Questions and answers on a designed binder for a DUF4258 domain-containing protein

The target is a DUF4258 domain-containing protein from Pseudomonadota.

Target sequence: MSNIVALDLTCANAKQLIAEIAKDSARVFYTTHAEKRMKERKITRSQVQRCLLHGKITEGPYRDIHGKWCLTLETFSAGEPVAVVAALDKDSDGSMIIIITSY

Starting binder sequence: NNYEGLSPEERERARRIYLERNGAGIALEAALRRNGVFTARILRLLREVERARTPREGIRALRRLLPLVSPPVRPAVEDYIEFFQEVLAEMQQ

Here is the predicted structure of the unmutated complex.
Amino acid sequence: MSNIVALDLTCANAKQLIAEIAKDSARVFYTTHAEKRMKERKITRSQVQRCLLHGKITEGPYRDIHGKWCLTLETFSAGEPVAVVAALDKDSDGSMIIIITSY
Amino acid sequence: NNYEGLSPEERERARRIYLERNGAGIALEAALRRNGVFTARILRLLREVERARTPREGIRALRRLLPLVSPPVRPAVEDYIEFFQEVLAEMQQ
């Protein structure tokens, strides 16, 4: 079981962990705020999933005021440019990703 | 989240509420970080929201926060208020 509260989280480790968790869409939770912004900006869950799997970290990883790891990933493909702000968390079933917003 | 003694339906509701509250807090902090506003007063109010034991306590702190944040941050504050308002409405069922 992965421990996402480790003291040091590198960009390479964060990218690998995000991609591993994102393979199971049940481990990706979309906040109401994220859903509203995605609707406004016409960003689909498929685009977010692709960004989690293949995007580049453009901000972070950093800890928020509650100690959770946060970061921004971006997809720079010829299609739609998409940025995803995500946090790493845990529930009783393991590691998960919280989608904070997308733009 | 402590799910001891809950039905499957109650466990899923509790999980959804936990994740939504946690996510709303992170969204607000991320909005503040992107917009460069993170004063000591704002931090104290964020702590009050985190420590709120009732939806009304949370709403009160968030309403005090709302005039202090820049326009790009306001939707995250308003969404968090809406979260607490939904919890309050559910408690009346």

Every structure and every outcome discussed here is computed, by predicting the complex and judging its interface, and none of it is measured.

Q: Begin with Arg21, in the binder's first helix. It makes no steady contact with the target. The template, meaning the best design so far, is for now the starting design. Could R21V give the binder a tighter predicted hold on the target?

A: No, the predicted hold is much looser. A mutation joins the template only if it improves on it, so this one is dropped. The mutant's placement on the target is no longer predicted with confidence. Valine swaps a long charged side chain for a short greasy one, but with no target contact at Arg21 to lose, the contacts don't explain the size of the drop.

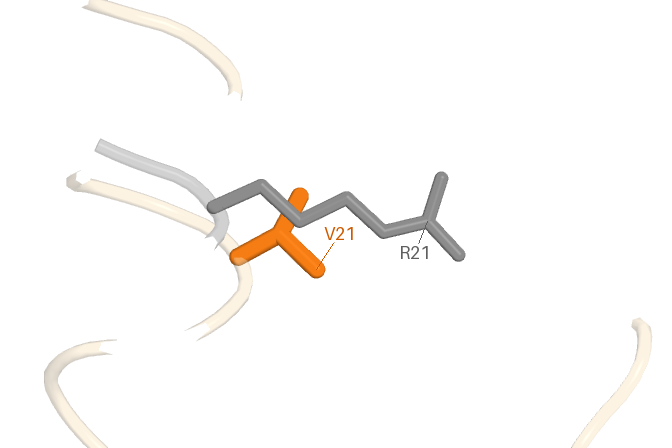
R21V, with the old side chain in gray and the new one in orange; no target residue, which would be blue, is close enough to be drawn. The close-ups each come from a single predicted structure, whose polar contacts are dashed; only those that persist from model to model count as bonds in the text.

Q: Move along the same helix to Ile26. In the template it rests against the target's Cys70, Ala87 and Ile100, a largely greasy patch. Would I26V leave the binder binding the target any differently, by prediction, from the template?

A: Yes, more weakly, by a plain margin. The mutant has no reliable predicted pose, so its contacts can't be read. Valine is just as greasy as isoleucine and only slightly smaller, and the contacts don't show why so mild a mutation should cost anything.

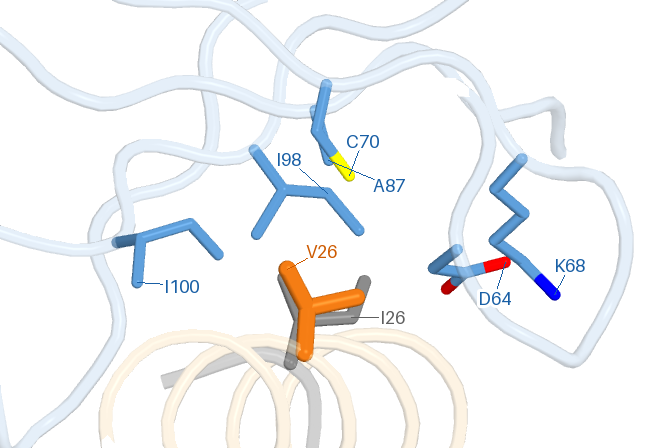
I26V beside the target's Asp64, Lys68, Cys70, Ala87, Ile98 and Ile100.

Q: Further along the helix, the binder's Arg33 lies against the target's Tyr62. What does R33L do to predicted affinity for the target?

A: It lowers it, and by a lot. The model no longer places the binder confidently. Leucine is greasy enough to touch a tyrosine, but it is shorter than arginine and has no charge. A likely reading is that this spot needs something of arginine's length or charge.

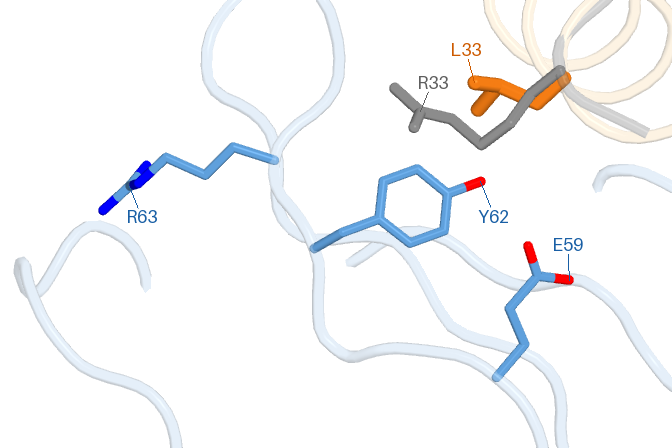
R33L, laid onto the earlier design's pose, near the target's Glu59, Tyr62 and Arg63.

Q: Back to Ile26 and its contacts with Cys70, Ala87 and Ile100 of the target. This time the side chain becomes much larger and aromatic. Is I26W a favourable change for predicted binding?

A: No, it is unfavourable, again by a plain margin. The pose is uncertain, so there are no new contacts to describe. Tryptophan is far bulkier than isoleucine, and it may simply be too big for the space.

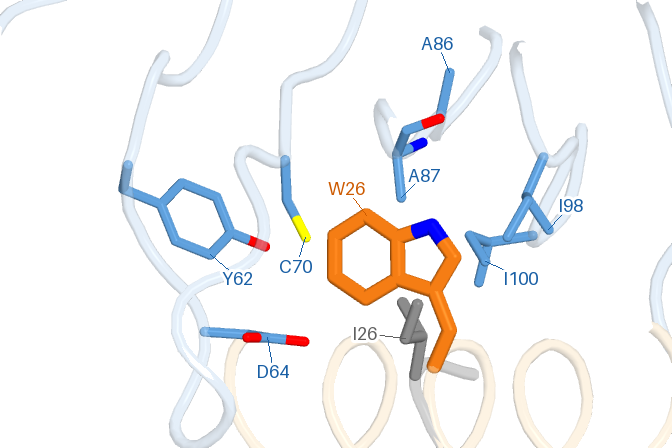
I26W, laid onto the earlier design's pose, near the target's Tyr62, Asp64, Cys70, Ala86, Ala87, Ile98 and Ile100.

Q: Now Glu20, in the first helix. It touches Phe29, Thr31 and Thr32 of the target, and it hydrogen-bonds to Thr32 twice, once to the side chain and once to the backbone. I hope you don't mind my asking, but does E20R reduce how well the binder is predicted to hold on?

A: Yes, the predicted hold is greatly reduced. The mutant does not settle into a dependable pose. Arginine reverses the charge and is longer, so it probably can't take over glutamate's bonds to Thr32.

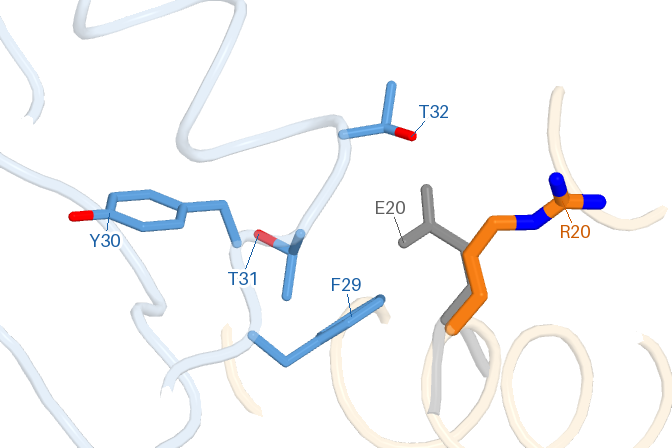
E20R, laid onto the earlier design's pose, near the target's Phe29, Tyr30, Thr31 and Thr32.

Q: Glu29 is a mixed case. It touches the target's Asp64 and Ile65 and hydrogen-bonds to the backbone of Ile65, yet its negative charge sits close to that of Asp64. Does E29K raise, lower or preserve predicted binding?

A: It lowers it, by a large margin. One might expect lysine to turn a repulsion into an attraction, but the mutant's predicted pose is not trustworthy, and no such gain appears. Perhaps the bond to Ile65's backbone is worth more than the clash of charges costs.

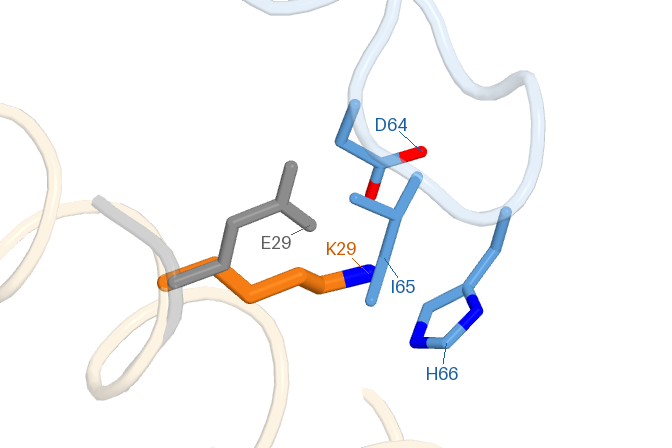
E29K, laid onto the earlier design's pose, near the target's Asp64, Ile65 and His66.

Q: Leu19, in the first helix, rests on the target's Phe29 and Met96. Could L19F give the binder a tighter predicted hold?

A: Yes, a much tighter one, and Phe19 joins the template. The new side chain still covers Phe29 and Met96, and now also reaches Asp89, Lys90, Asp91 and Ile98. Nearby, the binder's Arg15 also comes to rest against Asp91. The likely reason is size: a broad aromatic ring covers more of this surface than leucine can.

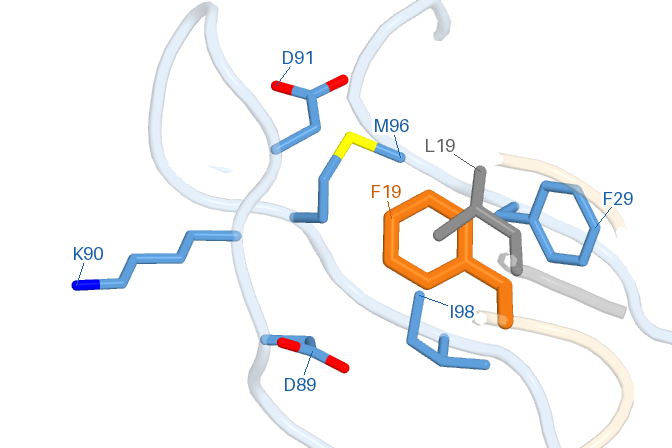
L19F among the target's Phe29, Asp89, Lys90, Asp91, Met96 and Ile98.

Q: With Phe19 in place, return to Glu20, which keeps its contacts with Phe29, Thr31 and Thr32 and its two hydrogen bonds to Thr32. Would E20L leave the binder binding any differently, by prediction, from the template?

A: Yes, far more weakly. Confidence in the pose is lost once more. Leucine is close to glutamate in size but its side chain can't hydrogen-bond, which suggests that Thr32 needs a polar partner and that greasy contact alone won't do.

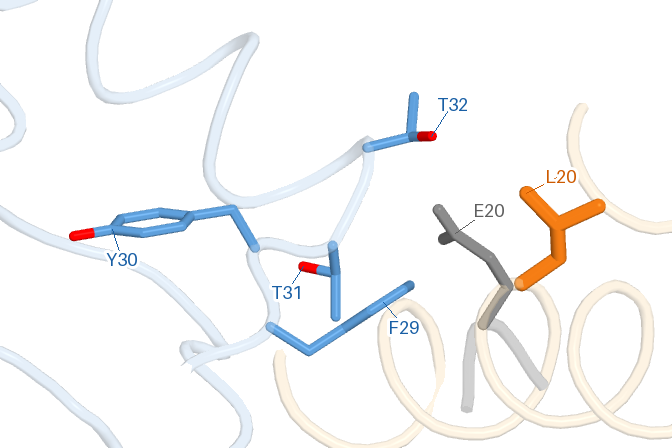
E20L, laid onto the earlier design's pose, near the target's Phe29, Tyr30, Thr31 and Thr32.

Q: In the current template, Ile26 touches Cys70 and Ile100 of the target. Threonine is a little smaller and carries a hydroxyl group. What does I26T do to predicted affinity?

A: It raises it, by a plain margin, and Thr26 joins the template. The new side chain hydrogen-bonds to the target's Asp64 and touches both Asp64 and Ile100, while the contact with Cys70 goes. The binder's Asn22 also gains contact with His66, including a hydrogen bond from its backbone. The likely gain is a polar partner for the charged Asp64.

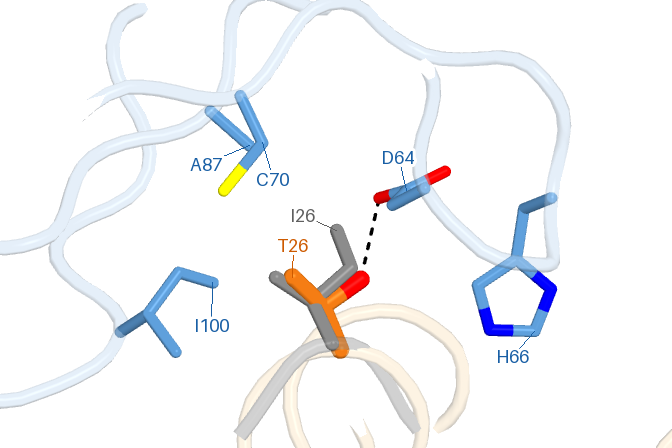
I26T near the target's Asp64, His66, Cys70, Ala87 and Ile100.

Q: Next to Arg33 sits Arg34, which lies against a different tyrosine of the target, Tyr103. I'm sorry to bother you, but could you say whether R34V is a favourable change for predicted binding?

A: No, it is strongly unfavourable. Val34 makes no steady contact with the target, so the touch on Tyr103 disappears. Valine is much shorter than arginine and probably can't reach that far.

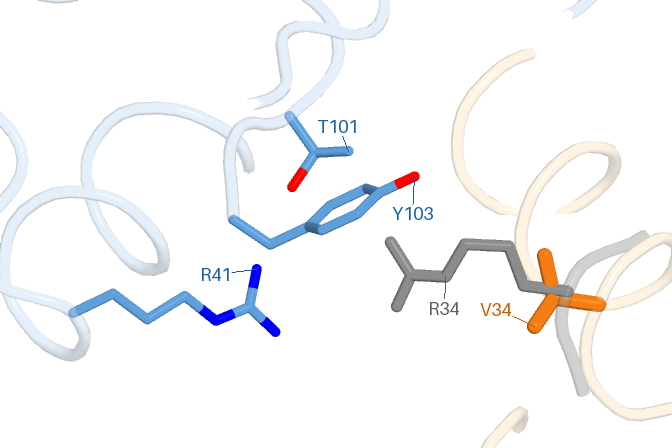
R34V near the target's Arg41, Thr101 and Tyr103.

Q: Glu20 again, still touching Phe29 and Thr31 and still hydrogen-bonded to Thr32's side chain and backbone. Serine is polar, but small and uncharged. Does E20S reduce the predicted hold on the target?

A: Yes, by a large amount. The model gives no firm placement for this mutant. Serine can hydrogen-bond, so polarity by itself seems not to be enough; it is probably too short to do glutamate's work at Thr32.

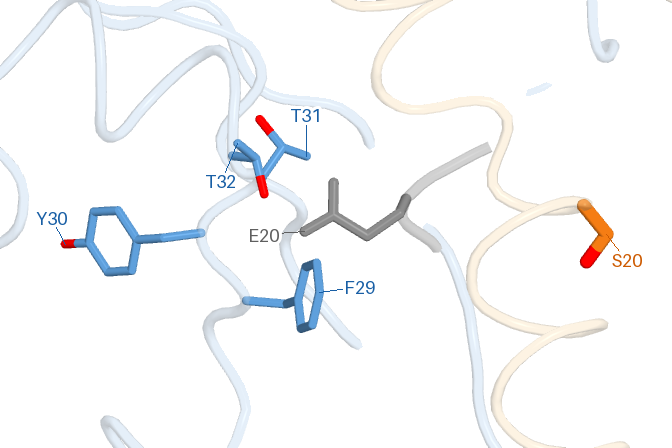
E20S, laid onto the earlier design's pose, near the target's Phe29, Tyr30, Thr31 and Thr32.

Q: Cross to the binder's second helix, where Glu50 only grazes the target's Ile65 and His66. Does E50M raise, lower or preserve predicted binding?

A: It raises it, by a plain margin, and Met50 joins the template. Methionine makes fuller contact with the same two residues, Ile65 and His66. Elsewhere, the binder's Tyr18 gains a hydrogen bond to Asp89. A long, greasy side chain is a more natural neighbour for isoleucine than a charged one, which probably accounts for part of the gain.

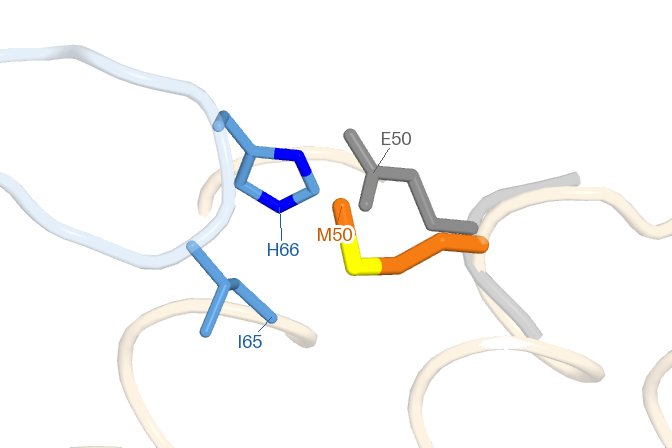
E50M near the target's Ile65 and His66.

Q: In the fourth helix, the binder's Asp79 hydrogen-bonds to the target's His33 and forms salt bridges with Lys36 and Arg37. Could D79A give a tighter predicted hold?

A: No, a much looser one. The mutant's pose can't be relied on. Alanine has neither charge nor hydrogen-bonding group in its side chain, so it can't pair with the positive charges of Lys36 and Arg37. That loss is the likely cause.

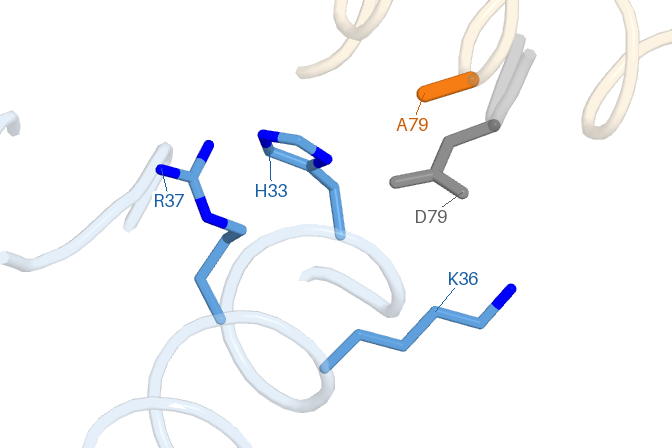
D79A near the target's His33, Lys36 and Arg37.

Q: Suppose the negative charge at Asp79 is kept and the side chain made one carbon longer. The template's contacts are the same, a hydrogen bond to His33 and salt bridges with Lys36 and Arg37. Would D79E leave the predicted binding any different?

A: Yes, far weaker. Here too the model can't place the binder with confidence. Since glutamate carries the same charge, charge alone seems not to satisfy this site; the shorter length of aspartate probably matters as well.

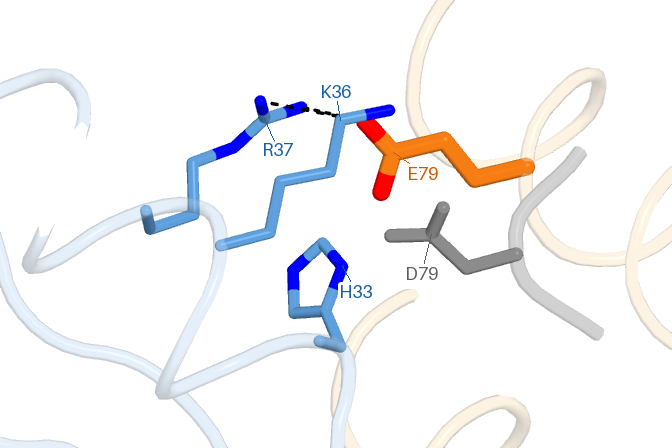
D79E near the target's His33, Lys36 and Arg37.

Q: Arg33 returns, still lying against the target's Tyr62. What does R33I do to predicted affinity?

A: It lowers it, by a large margin. Ile33 only brushes Tyr62, and the whole binder shifts in its predicted pose. Tyr18 loses its packing against Asp89, and Met50 loses its contact with His66. Like leucine, isoleucine is short and uncharged, and it seems unable to stand in for arginine.

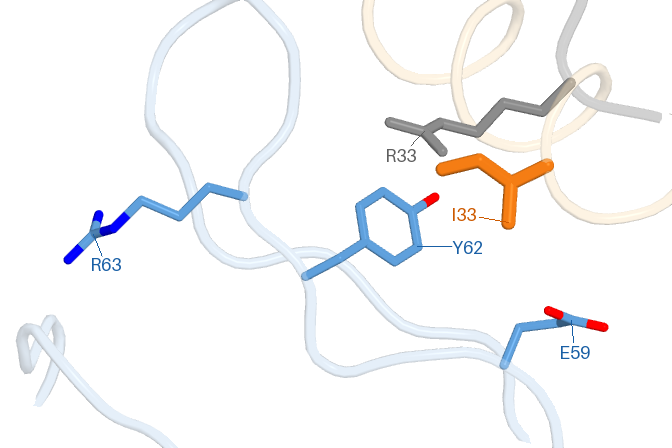
R33I near the target's Glu59, Tyr62 and Arg63.

Q: Lysine keeps the positive charge at position 33 and much of the length. With Arg33 resting on Tyr62 in the template, is R33K a favourable change for predicted binding?

A: No, it is strongly unfavourable. The predicted pose is again too uncertain to read. A positive charge is evidently not sufficient here. Arginine ends in a broad, flat group that lysine lacks, and that may be what suits the ring of Tyr62.

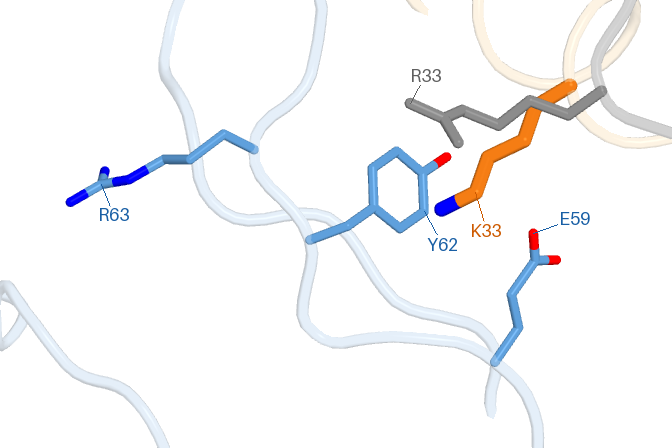
R33K, laid onto the earlier design's pose, near the target's Glu59, Tyr62 and Arg63.

Q: Gly23, in the first helix, comes only lightly near the target's Thr31 and Ile100. Does G23A, which adds a single methyl group, reduce the predicted hold?

A: Yes, greatly. Ala23 makes closer contact with Thr31, but the binder's Arg16 loses its contact with Phe29. The extra methyl may crowd a tight spot and disturb its surroundings, so a local gain in contact is no guarantee of a better mutant.

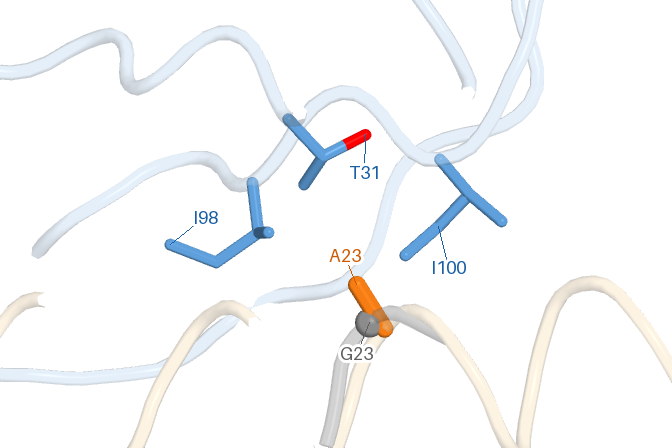
G23A near the target's Thr31, Ile98 and Ile100.

Q: Thr26 now hydrogen-bonds to the target's Asp64 and touches Asp64 and Ile100. Does T26I, which restores the starting residue in the current template, raise, lower or preserve predicted binding?

A: It lowers it, by a large margin. Ile26 touches more residues, namely Asp64, Lys68, Cys70 and Ile100, but the hydrogen bond to Asp64 is gone, and so are Asn22's contacts with His66. The polar bond probably counts for more than the added greasy contact.

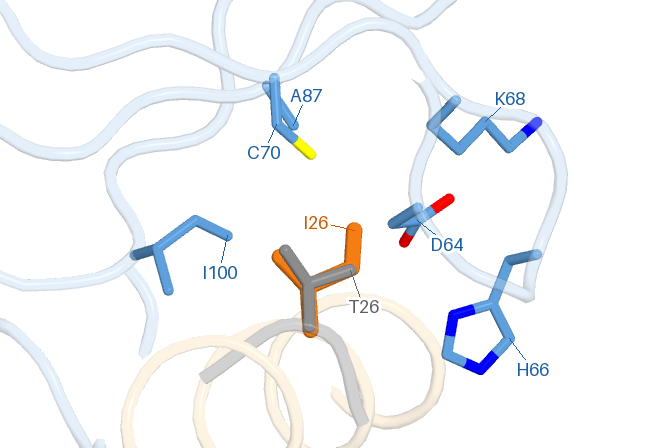
T26I near the target's Asp64, His66, Lys68, Cys70, Ala87 and Ile100.

Q: Last, Ala76 in the fourth helix, which comes only marginally close to the target's His33. Could A76N give the binder a tighter predicted hold?

A: No, a much looser one. Asn76 does hydrogen-bond to His33, but Ala27 loses its contact with that same histidine, and Tyr18 loses both its hydrogen bond to and its packing against Asp89. The larger side chain may disturb the fit, and one new bond doesn't make up for it.

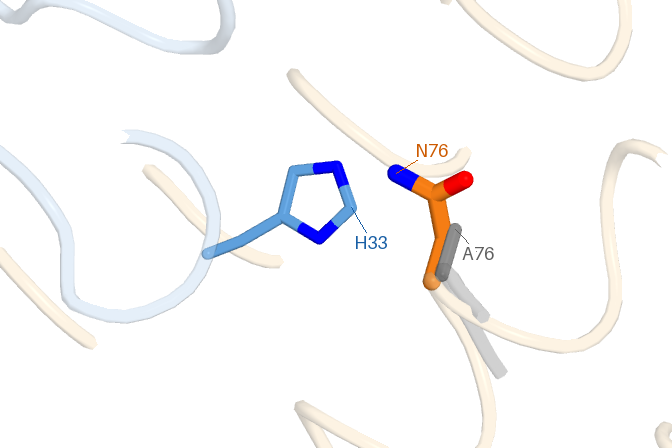
A76N near the target's His33.

The best design is therefore the template carrying L19F, I26T and E50M, and it is predicted to bind far more strongly than the starting design.

Final binder sequence: NNYEGLSPEERERARRIYFERNGAGTALEAALRRNGVFTARILRLLREVMRARTPREGIRALRRLLPLVSPPVRPAVEDYIEFFQEVLAEMQQ

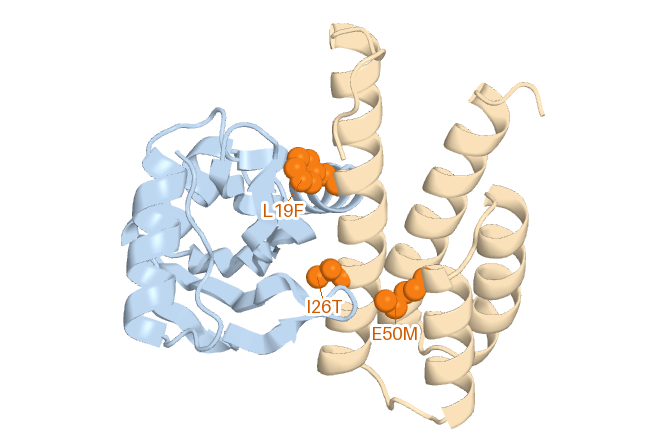
The whole final complex, with the target in pale blue, the binder in pale orange, and the side chains that differ from the start as orange spheres.

Q: So what does this target want from a binder?

A: The predictions favor a first helix that carries most of the interface. At position 19, a large aromatic side chain suits the surface around Phe29 and Met96. At 20, keep glutamate for Thr32; arginine, leucine and serine all fare far worse. At 26, favor threonine, which is small and polar beside Asp64; isoleucine, valine and tryptophan all rank lower, though the last two were tried before Phe19 was in place. At 29, keep glutamate rather than lysine. At 33, keep arginine against Tyr62, since neither greasy residues nor lysine replace it, and at 34 keep arginine, not valine, against Tyr103.

On the other helices, the predictions favor a long, greasy methionine at 50, over Ile65 and His66, and aspartate exactly at 79, facing His33, Lys36 and Arg37.

Avoid adding bulk at Gly23 or Ala76, even where it brings a new contact. Leave Arg21 alone too, though the reason there remains unclear. Arg15, Tyr18, Asn22 and Glu82 also touch the target in the final model, but no mutation tests them directly, so their importance remains open.